# Reading a nanobody interface through its substitutions

The target is a DUF4160 domain-containing protein from Dyadobacter.

Target sequence: MPELLRLFGLRFFFYSNDHRPPHVHVRSNDGEARFSINPVNCLENNGLKKQDLYLAEAIVETNKDEFLRKWSEFFKS

Starting nanobody, numbered sequentially along the chain: EVQLVESGGGLVQPGGSLRLSCAASGFTFRLYGMAWYRQAPGKGRELVAGIISSGITRYADSVKGRFTISRDNAKNTLYLQMNSLRPEDTAVYYCAAFAVLPSVTEKREHWGQGTLVTVSS

Here is the predicted structure of the unmutated complex.
């Protein structure tokens, strides 16, 4: 499970056997959410607080090109 | 060389206010998430508030509504406005910088030396 970034108690990562389309998982002590990358949208939220969802969305948007690049490298697509 | 220099700590009465500043140098300020952490005697270091370049913030529940984090990207400065201070806010307050981009291979976090805030009669 490649960890992409850790910031303010949020962990951003891919699951090892995830599939297209590209997406990123965000985990905190409260739960986990899933975001698409192109475009950036919250696809599923299982327990993240609203302030953490806003923060996670902004971080994914800031890093969208780099996360897509890392997705392609890790999943060879 | 990276430097984070906190100022504005001191002694204040309960209900009072303080404004902390953190002057940053040696890195591209706008590319880092900035935060205030605090550590009371005998306790672990805890997040007080964080802010990314777009202005989106995160606060610890214990300070929400009383503290305001802000940043001035043009001046490379981080601020914490602390209002309605309580004795339990007594701690050393640290400025911290965290790289937002995952491609960075250099040191991803930087810490200041801390400034003491004492809330006491």
């Amino acid at each position: 499970m490649p960890e992409l970034l850790r910031l303010f108690g949020l962990r951003f990562f891919f699951y090892s056997n995830d599939h297209r389309p590209p997406h990123v998982h965000v985990r905190s002590n409260d739960g986990e959410a899933r975001f698409s990358i192109n475009p950036v949208n919250c696809l599923e939220n299982n327990g993240l607080k609203k302030q953490d969802l806003y923060l996670a969305e902004a971080i994914v948007e800031t890093n969208k090109d780099e996360f897509l690049r890392k997705w392609s490298e890790f999943f060879k697509s | 060389e990276v430097q984070l220099v906190e100022s504005g700590g001191g002694l204040v009465q309960p209900g009072g206010s303080l404004r902390l500043s953190c002057a940053a140098s040696g890195f591209t300020f706008r590319l880092y998430g900035m935060a205030w952490y605090r550590q009371a005697p005998g306790k672990g270091r805890e997040l007080v508030a964080g802010i990314i370049s777009s202005g989106i913030t995160r606060y610890a529940d214990s300070v929400k509504g009383r503290f305001t984090i802000s940043r001035d990207n043009a001046k490379n400065t981080l601020y914490l406005q602390m209002n309605s201070l309580r004795p339990e806010d007594t701690a050393v307050y640290y400025c911290a910088a965290f790289a937002v981009l995952p491609s960075v291979t250099e040191k991803r976090e930087h810490w200041g030396q801390g400034t003491l805030v004492t809330v006491s009669s």

All structures and binding effects here come from computation rather than measurement.

## 1. What does leucine in place of the binder's Ile52 do?

The predicted effect is strongly negative. Ile52, in CDR2, rests against the target's helical Leu55, whereas the leucine variant cannot be placed reliably on the target. The two side chains are equal in size but branch at different points, so shape may matter here.

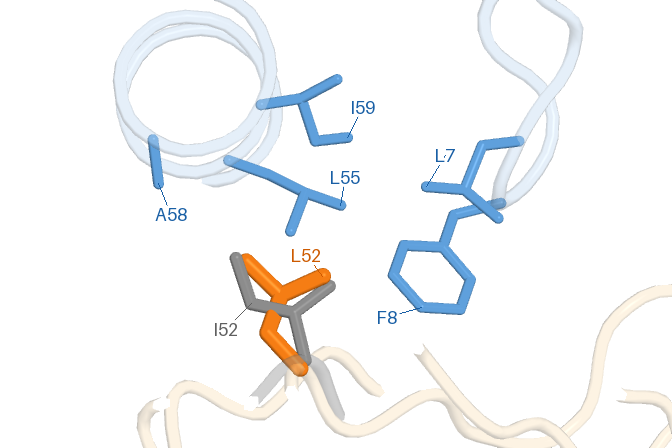
Leucine in place of the binder's Ile52, with the old side chain gray, the new one orange, and target residues including Phe8, Leu55 and Ile59 blue. Each close-up shows one of several predicted models, with close polar atoms joined by dashes; only those that persist from model to model count as bonds in the text.

## 2. What about valine in place of Ile52 and methionine in place of Ile56, both in CDR2?

Together they have a large negative predicted effect. Both isoleucines lie against the target's Leu55, and Ile56 also meets its Tyr54. The variant yields no dependable complex, so neither substitution can be singled out.

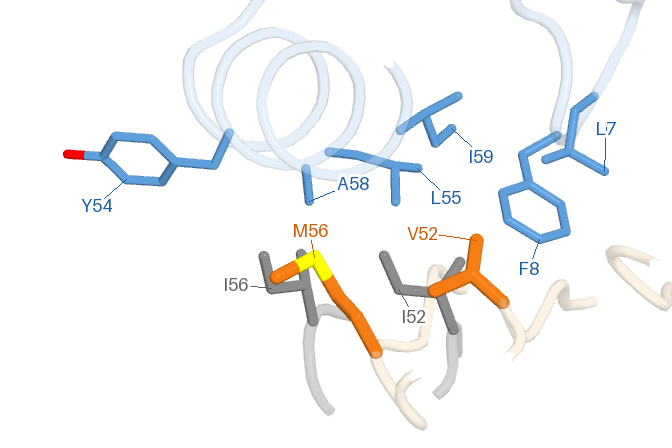
Valine and methionine in place of the binder's Ile52 and Ile56, near the target's Phe8, Tyr54 and Leu55.

## 3. How does CDR3 respond to isoleucine in place of Pro102?

The predicted effect is strongly positive, and this becomes the best design so far. Proline touches the target's helical Asn63, Glu66 and Phe67. Isoleucine keeps those partners, reaches the target's Leu5 and Lys70, and adds a backbone hydrogen bond to Asn63. It probably helps both by covering more nonpolar surface and by supplying the backbone NH that proline lacks.

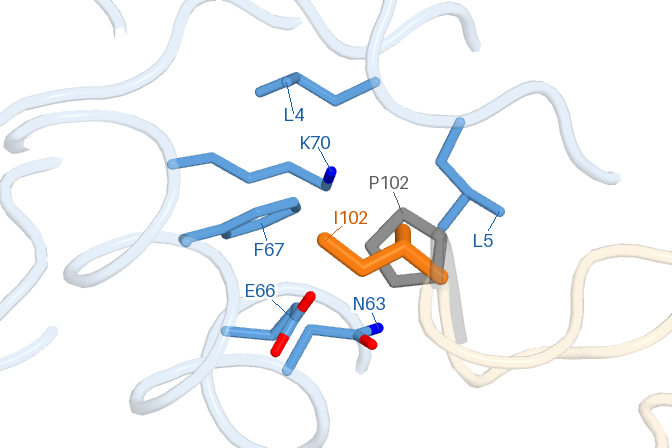
Isoleucine in place of the binder's Pro102, among the target's Leu5, Asn63, Glu66, Phe67 and Lys70.

## 4. What if CDR2 has glycine in place of Arg58 and proline in place of Tyr59?

This pair is predicted to have a strongly negative effect. Arg58 lies along the target's Gln51, Asp52 and Leu55 and forms a salt bridge with Asp52, while Tyr59 makes a backbone hydrogen bond to Gln51. Their replacements only graze Gln51, and the binder's Ile52 and Ile56 both let go of Leu55. The lost charge pairing, an altered backbone or both could be responsible.

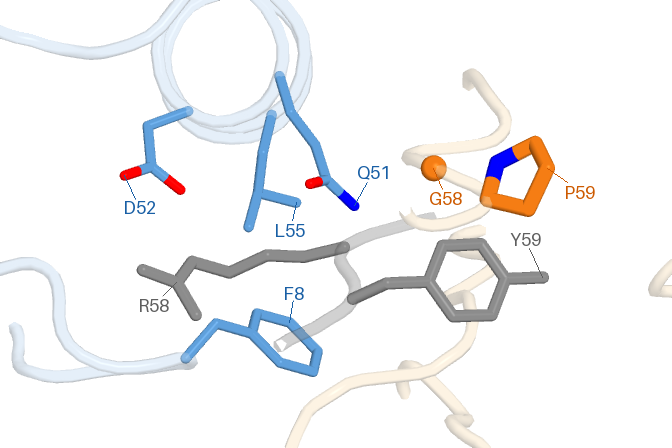
Glycine and proline in place of the binder's Arg58 and Tyr59, beside the target's Gln51, Asp52 and Leu55.

## 5. What comes of leucine in place of both Met34 in CDR1 and Ile102 in CDR3?

The predicted effect is negative, so neither substitution is kept at this step. Position 34 hardly reaches the target's Phe8 with either side chain. Leu102 retains the backbone hydrogen bond but trades packing against the target's Leu5 and Asn63 for its Leu4. This pairing cannot show which substitution carries the cost.

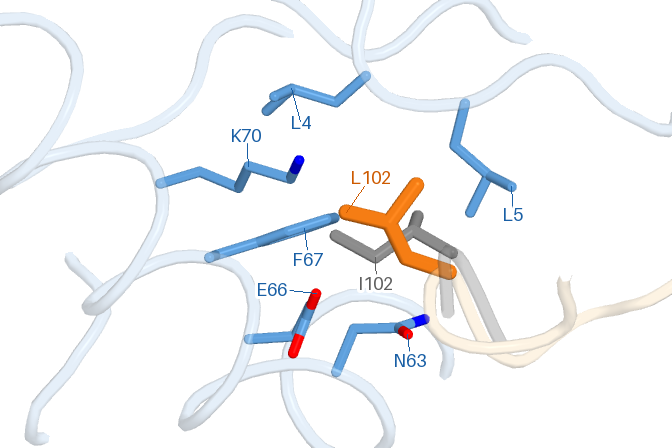
Leucine in place of the binder's Ile102, with the target's Leu4, Leu5, Asn63 and Phe67.

## 6. And glutamate in place of Phe98 with leucine in place of Ile102, both in CDR3?

Here the predicted effect is positive, and both substitutions enter the best design so far. Phe98 leans on the target's Leu7 and Phe8. Glutamate still touches Phe8 and also hydrogen-bonds to the backbone of this loop residue, which a phenyl ring cannot do. Leu102 keeps all of isoleucine's contacts and adds the target's Leu4.

Elsewhere, the binder's Ile52, Arg58 and Val100 pick up the target's Ile59, Leu10 and Leu7, respectively. The whole interface seems to settle more closely, though this step alone credits only the pair.

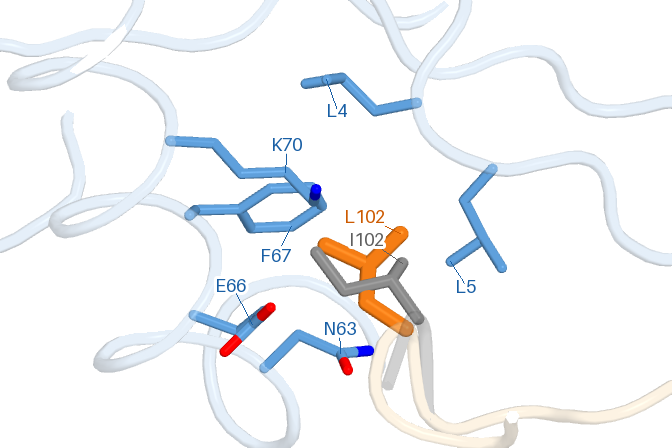
Leucine in place of the binder's Ile102, alongside the target's Leu4, Leu5, Glu66, Phe67 and Lys70.

## 7. What happens with leucine in place of Val100 in CDR3?

The predicted effect is about neutral, and valine stays. The backbone hydrogen bond to the target's Asn63 survives, while the side chain shifts from the target's Leu7 to its Thr62. The binder's Ile52 loses the target's Ile59, and Arg58 loses the target's Leu10 and a hydrogen bond to the Phe8 backbone. Those contacts therefore look dispensable or replaceable.

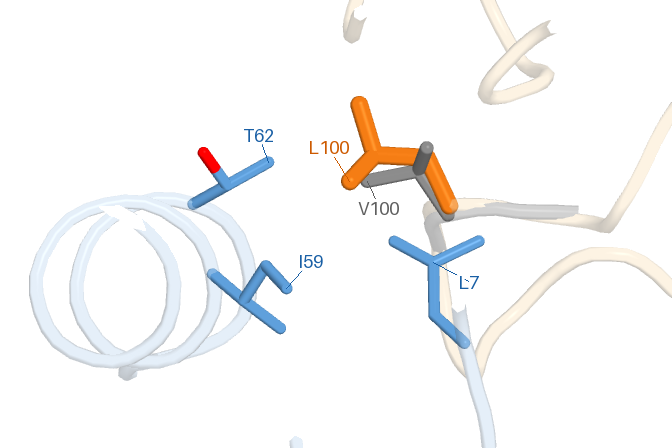
Leucine in place of the binder's Val100, near the target's Leu7, Ile59 and Thr62.

## 8. How does tyrosine in place of Gly50 in CDR2 fare?

Its predicted effect is strongly negative. Glycine only brushes the target's Phe8, whereas tyrosine presses against Phe8 and Leu55 and hydrogen-bonds to the target's Asp52. However, the binder's Ile52 and framework Leu47 both lose Phe8. The ring appears to make its contacts by displacing its neighbours.

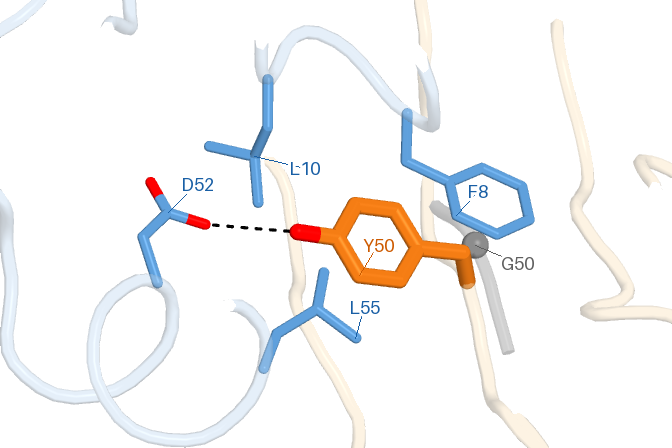
Tyrosine in place of the binder's Gly50, with the target's Phe8, Leu10, Asp52 and Leu55.

## 9. What about methionine in place of the same Gly50?

A large negative effect is predicted again. Methionine reaches the target's Phe8 and Leu55, and the binder's Leu47 and Ile52 once more lose Phe8. Since a flexible chain does the same as a rigid ring, glycine's likely value is the room it leaves.

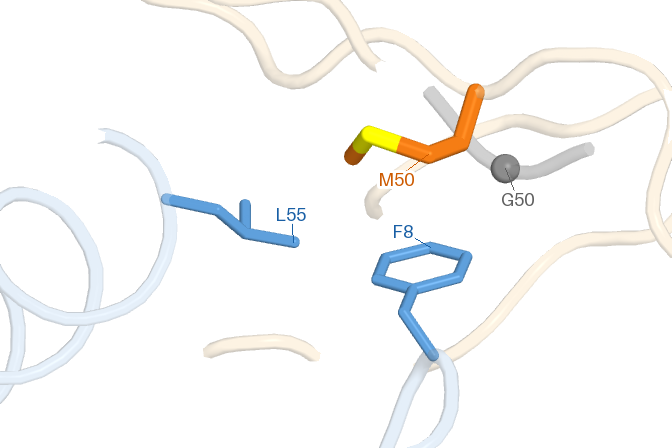
Methionine in place of the binder's Gly50, beside the target's Phe8 and Leu55.

## 10. What does arginine in place of Glu98 do in CDR3?

The effect is predicted to be strongly negative. Arginine touches the target's Leu7 but gives up both glutamate's packing against Phe8 and its hydrogen bond to that residue's backbone. A carboxylate can accept a bond from a backbone NH, while arginine's side chain is a bulkier donor, which may explain the mismatch.

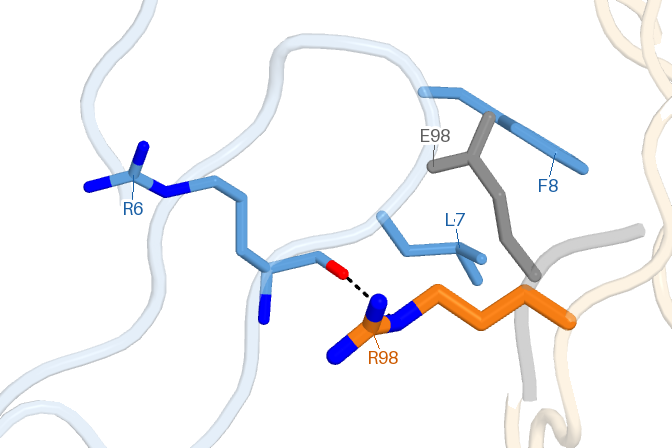
Arginine in place of the binder's Glu98, by the target's Arg6, Leu7 and Phe8.

## 11. What if the binder has glutamine in place of Ile52 and histidine in place of Leu102?

The combined predicted effect is strongly negative, and no trustworthy binding arrangement emerges. Ile52 normally meets the target's Phe8, Leu55 and Ile59, and Leu102 a patch including its Leu4, Leu5 and Phe67. Polar side chains plausibly suit these oily surfaces poorly, but their separate costs are unknown.

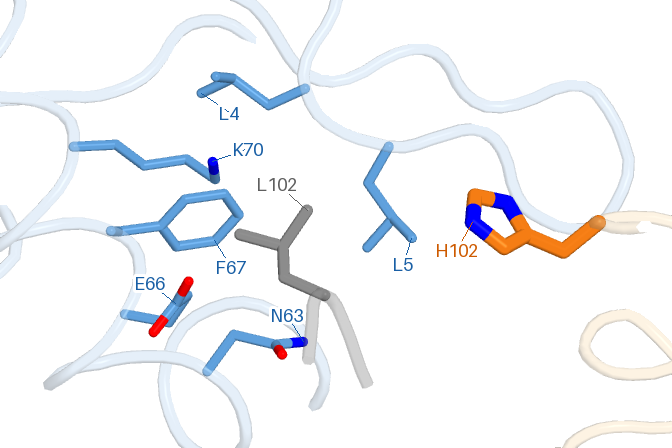
Histidine in place of the binder's Leu102, overlaid on the earlier design's pose near the target's Leu4, Leu5 and Phe67.

## 12. What follows from methionine in place of Ile56 in CDR2 and asparagine in place of Val100 in CDR3?

A negative effect is predicted. Met56 keeps the target's Tyr54 and Leu55 and adds its Ala58. Asn100 preserves valine's contact with the target's Leu7 and the backbone bond to Asn63, while the binder's Arg58 loses the target's Leu10. A polar amide beside Leu7 could be costly, but these small shifts do not settle the cause.

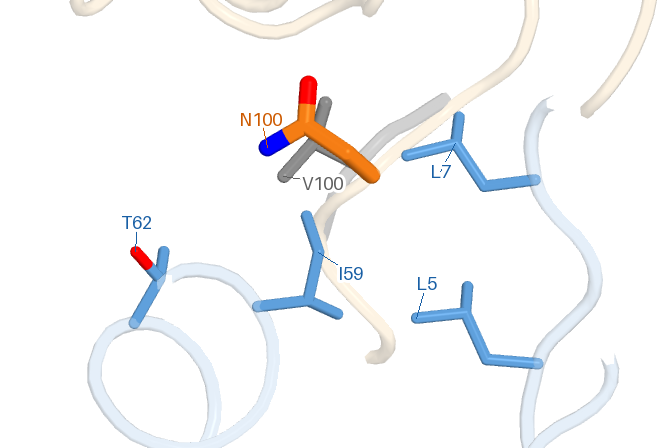
Asparagine in place of the binder's Val100, near the target's Leu5, Leu7, Ile59 and Thr62.

## 13. How does CDR1 take methionine in place of Gly33?

The predicted effect is large and negative. Glycine scarcely meets the target's Leu7 and Phe8. Methionine lies against both, but the binder's Ala35 and Ile52 lose their hold on Phe8. As at binder position 50, added bulk seems to crowd the space that receives this ring.

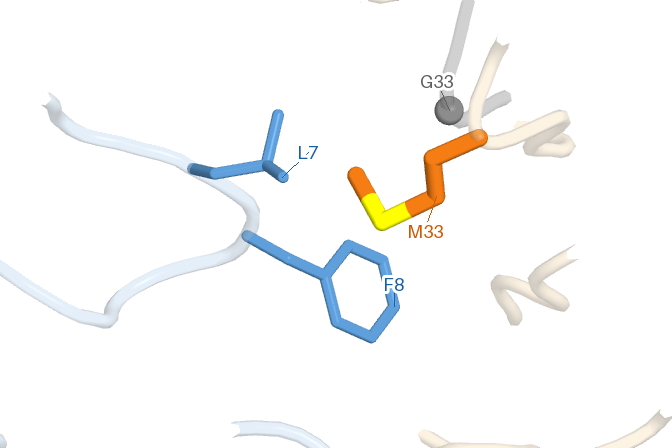
Methionine in place of the binder's Gly33, next to the target's Leu7 and Phe8.

## 14. What about arginine in place of Leu101 and isoleucine in place of Leu102, both in CDR3?

The prediction is essentially unchanged, and the best design so far keeps both leucines. Leu101 only skims the target's Thr62 and Asn63, whereas arginine rests on Thr62 and hydrogen-bonds to its backbone. Ile102 has the same partners as Leu102. Unless opposing effects cancel, the extra bond adds little and position 102 accepts either isomer.

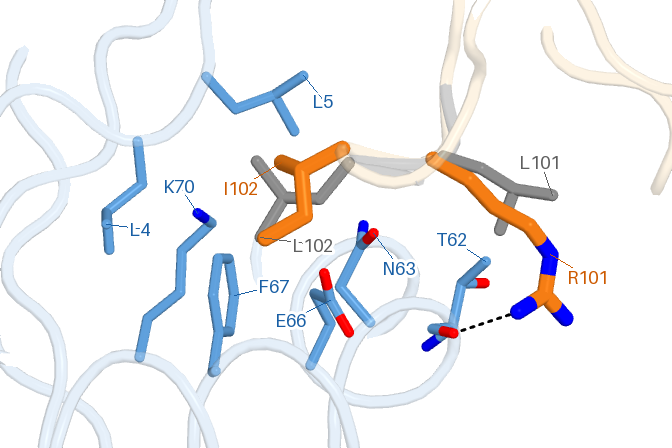
Arginine and isoleucine in place of the binder's Leu101 and Leu102, with the target's Leu5, Thr62, Asn63 and Phe67.

## 15. What happens with serine in place of Gly33 in CDR1?

This substitution has a strongly negative predicted effect. Serine presses on the target's Phe8, which glycine hardly touches, and the binder's Glu98 loses its hydrogen bond to the Phe8 backbone. Taken with methionine, this suggests that even a small side chain is too much here.

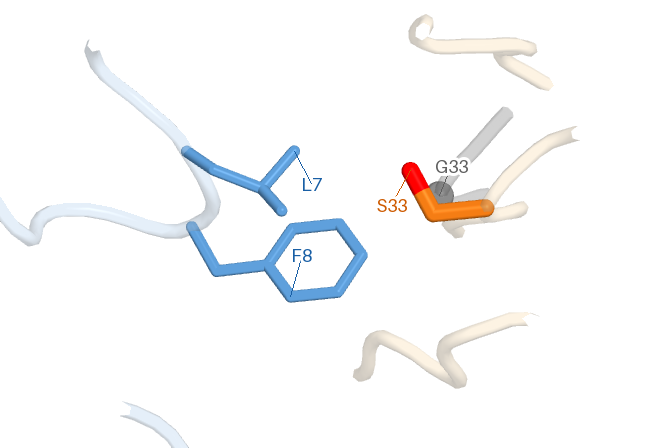
Serine in place of the binder's Gly33, beside the target's Leu7 and Phe8.

## 16. How does phenylalanine in place of Ile52 in CDR2 compare?

Its effect is predicted to be strongly negative. The ring keeps isoleucine's target partners, Phe8, Leu55 and Ile59, and adds Leu7 and Ala58, while the binder's Leu102 loses the target's Leu4. The contacts alone do not explain so large a drop. Together with the leucine result at position 52, it points to a need for isoleucine's particular shape.

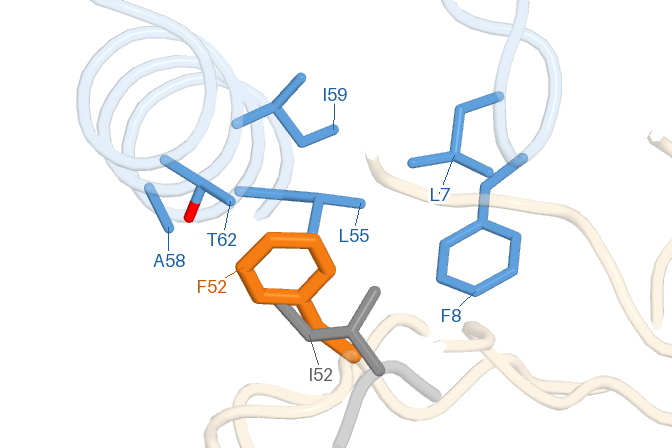
Phenylalanine in place of the binder's Ile52, among the target's Leu7, Phe8, Leu55, Ala58 and Ile59.

## 17. What does tryptophan in place of Ile51 do in CDR2?

The predicted effect is strongly negative. Neither side chain has much contact with the target's Phe8, and the shifts around the binder's Ile52 and Arg58 match those in the neutral step 7. The interface thus offers little explanation, and the large ring may instead disturb the nanobody's own packing.

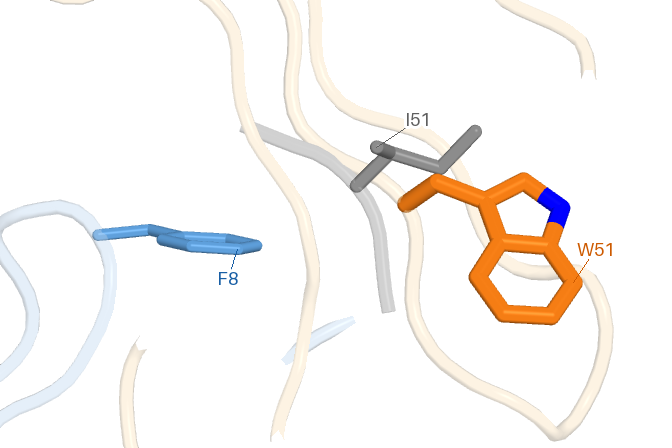
Tryptophan in place of the binder's Ile51, with the target's Phe8.

## 18. What if CDR3 has phenylalanine in place of Glu98?

Restoring the starting residue has a large negative predicted effect. Phenylalanine touches the target's Leu7 and Phe8 but cannot make glutamate's hydrogen bond, and the binder's Ile52 slips off the target's Phe8 and Ile59. Because Leu102 stays, this isolates position 98 and suggests that glutamate drives the gain in step 6.

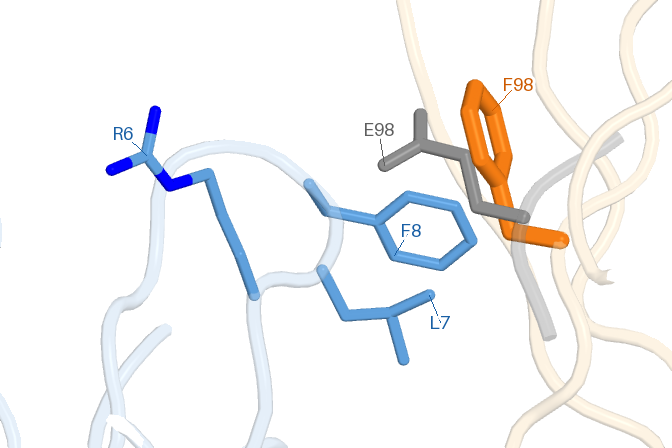
Phenylalanine in place of the binder's Glu98, near the target's Arg6, Leu7 and Phe8.

## 19. How does CDR2 respond to proline in place of Ile51?

A strongly negative effect is predicted. Isoleucine only grazes the target's Phe8, yet with proline the model finds no convincing complex. Proline restricts the backbone and removes its NH, so, like tryptophan, it may distort the support for the neighbouring Ile52.

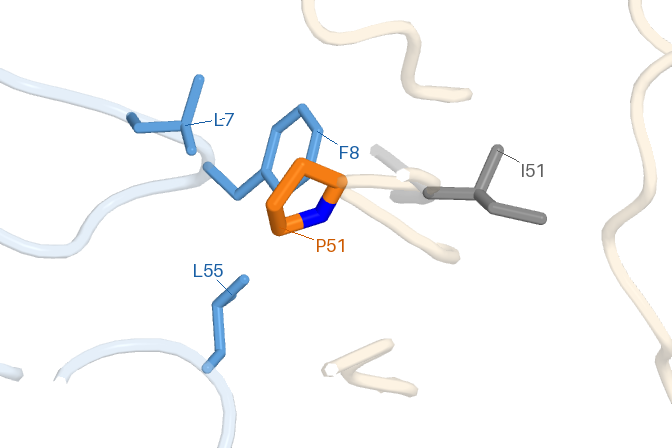
Proline in place of the binder's Ile51, overlaid on the earlier design's pose beside the target's Leu7, Phe8 and Leu55.

## What this target wants from a binder

The best design overall comes from step 6, with glutamate in place of Phe98 and leucine in place of the original Pro102. Relative to the start, the predicted effect is strongly positive, and the interface is modelled with confidence.

Its sequence: EVQLVESGGGLVQPGGSLRLSCAASGFTFRLYGMAWYRQAPGKGRELVAGIISSGITRYADSVKGRFTISRDNAKNTLYLQMNSLRPEDTAVYYCAAEAVLLSVTEKREHWGQGTLVTVSS

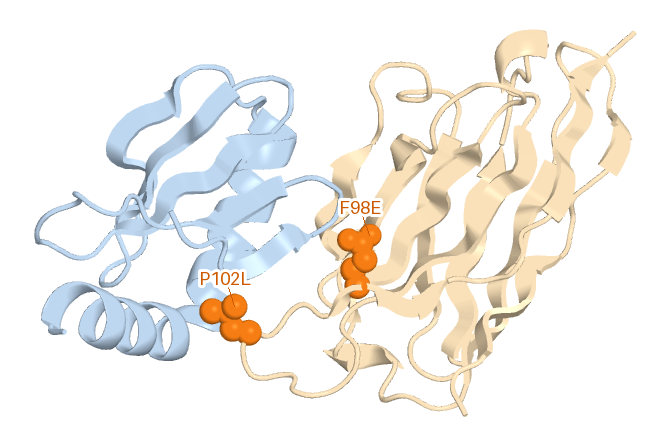
The whole complex, with the target pale blue, the binder pale orange, and the binder's substituted Glu98 and Leu102 side chains as orange spheres.

The predictions favor a binder that surrounds the target's Phe8 without crowding it. The binder's Ala35, Leu47 and Ile52 supply nonpolar contact, Gly33 and Gly50 appear to leave room, and Glu98 offers a hydrogen-bond acceptor to the target's backbone.

Around the target's Leu55, they favor isoleucine at binder positions 52 and 56, with firmer evidence for 52. Nearby, the binder's Arg58 and Asp61 form salt bridges with the target's Asp52 and Lys49, though neither is tested alone. At binder position 102, they favor leucine or isoleucine, covering the target's Leu4, Leu5 and Phe67 and joining position 100 in backbone hydrogen bonding to the target's Asn63. Binder positions 100 and 101 seem to allow some variation.

The predictions argue against adding side chains at binder positions 33 and 50, replacing Ile51 or Ile52, putting phenylalanine or arginine at 98, or keeping proline at 102. They also disfavor bulk that gains contacts by pushing neighbouring residues off the target's Phe8.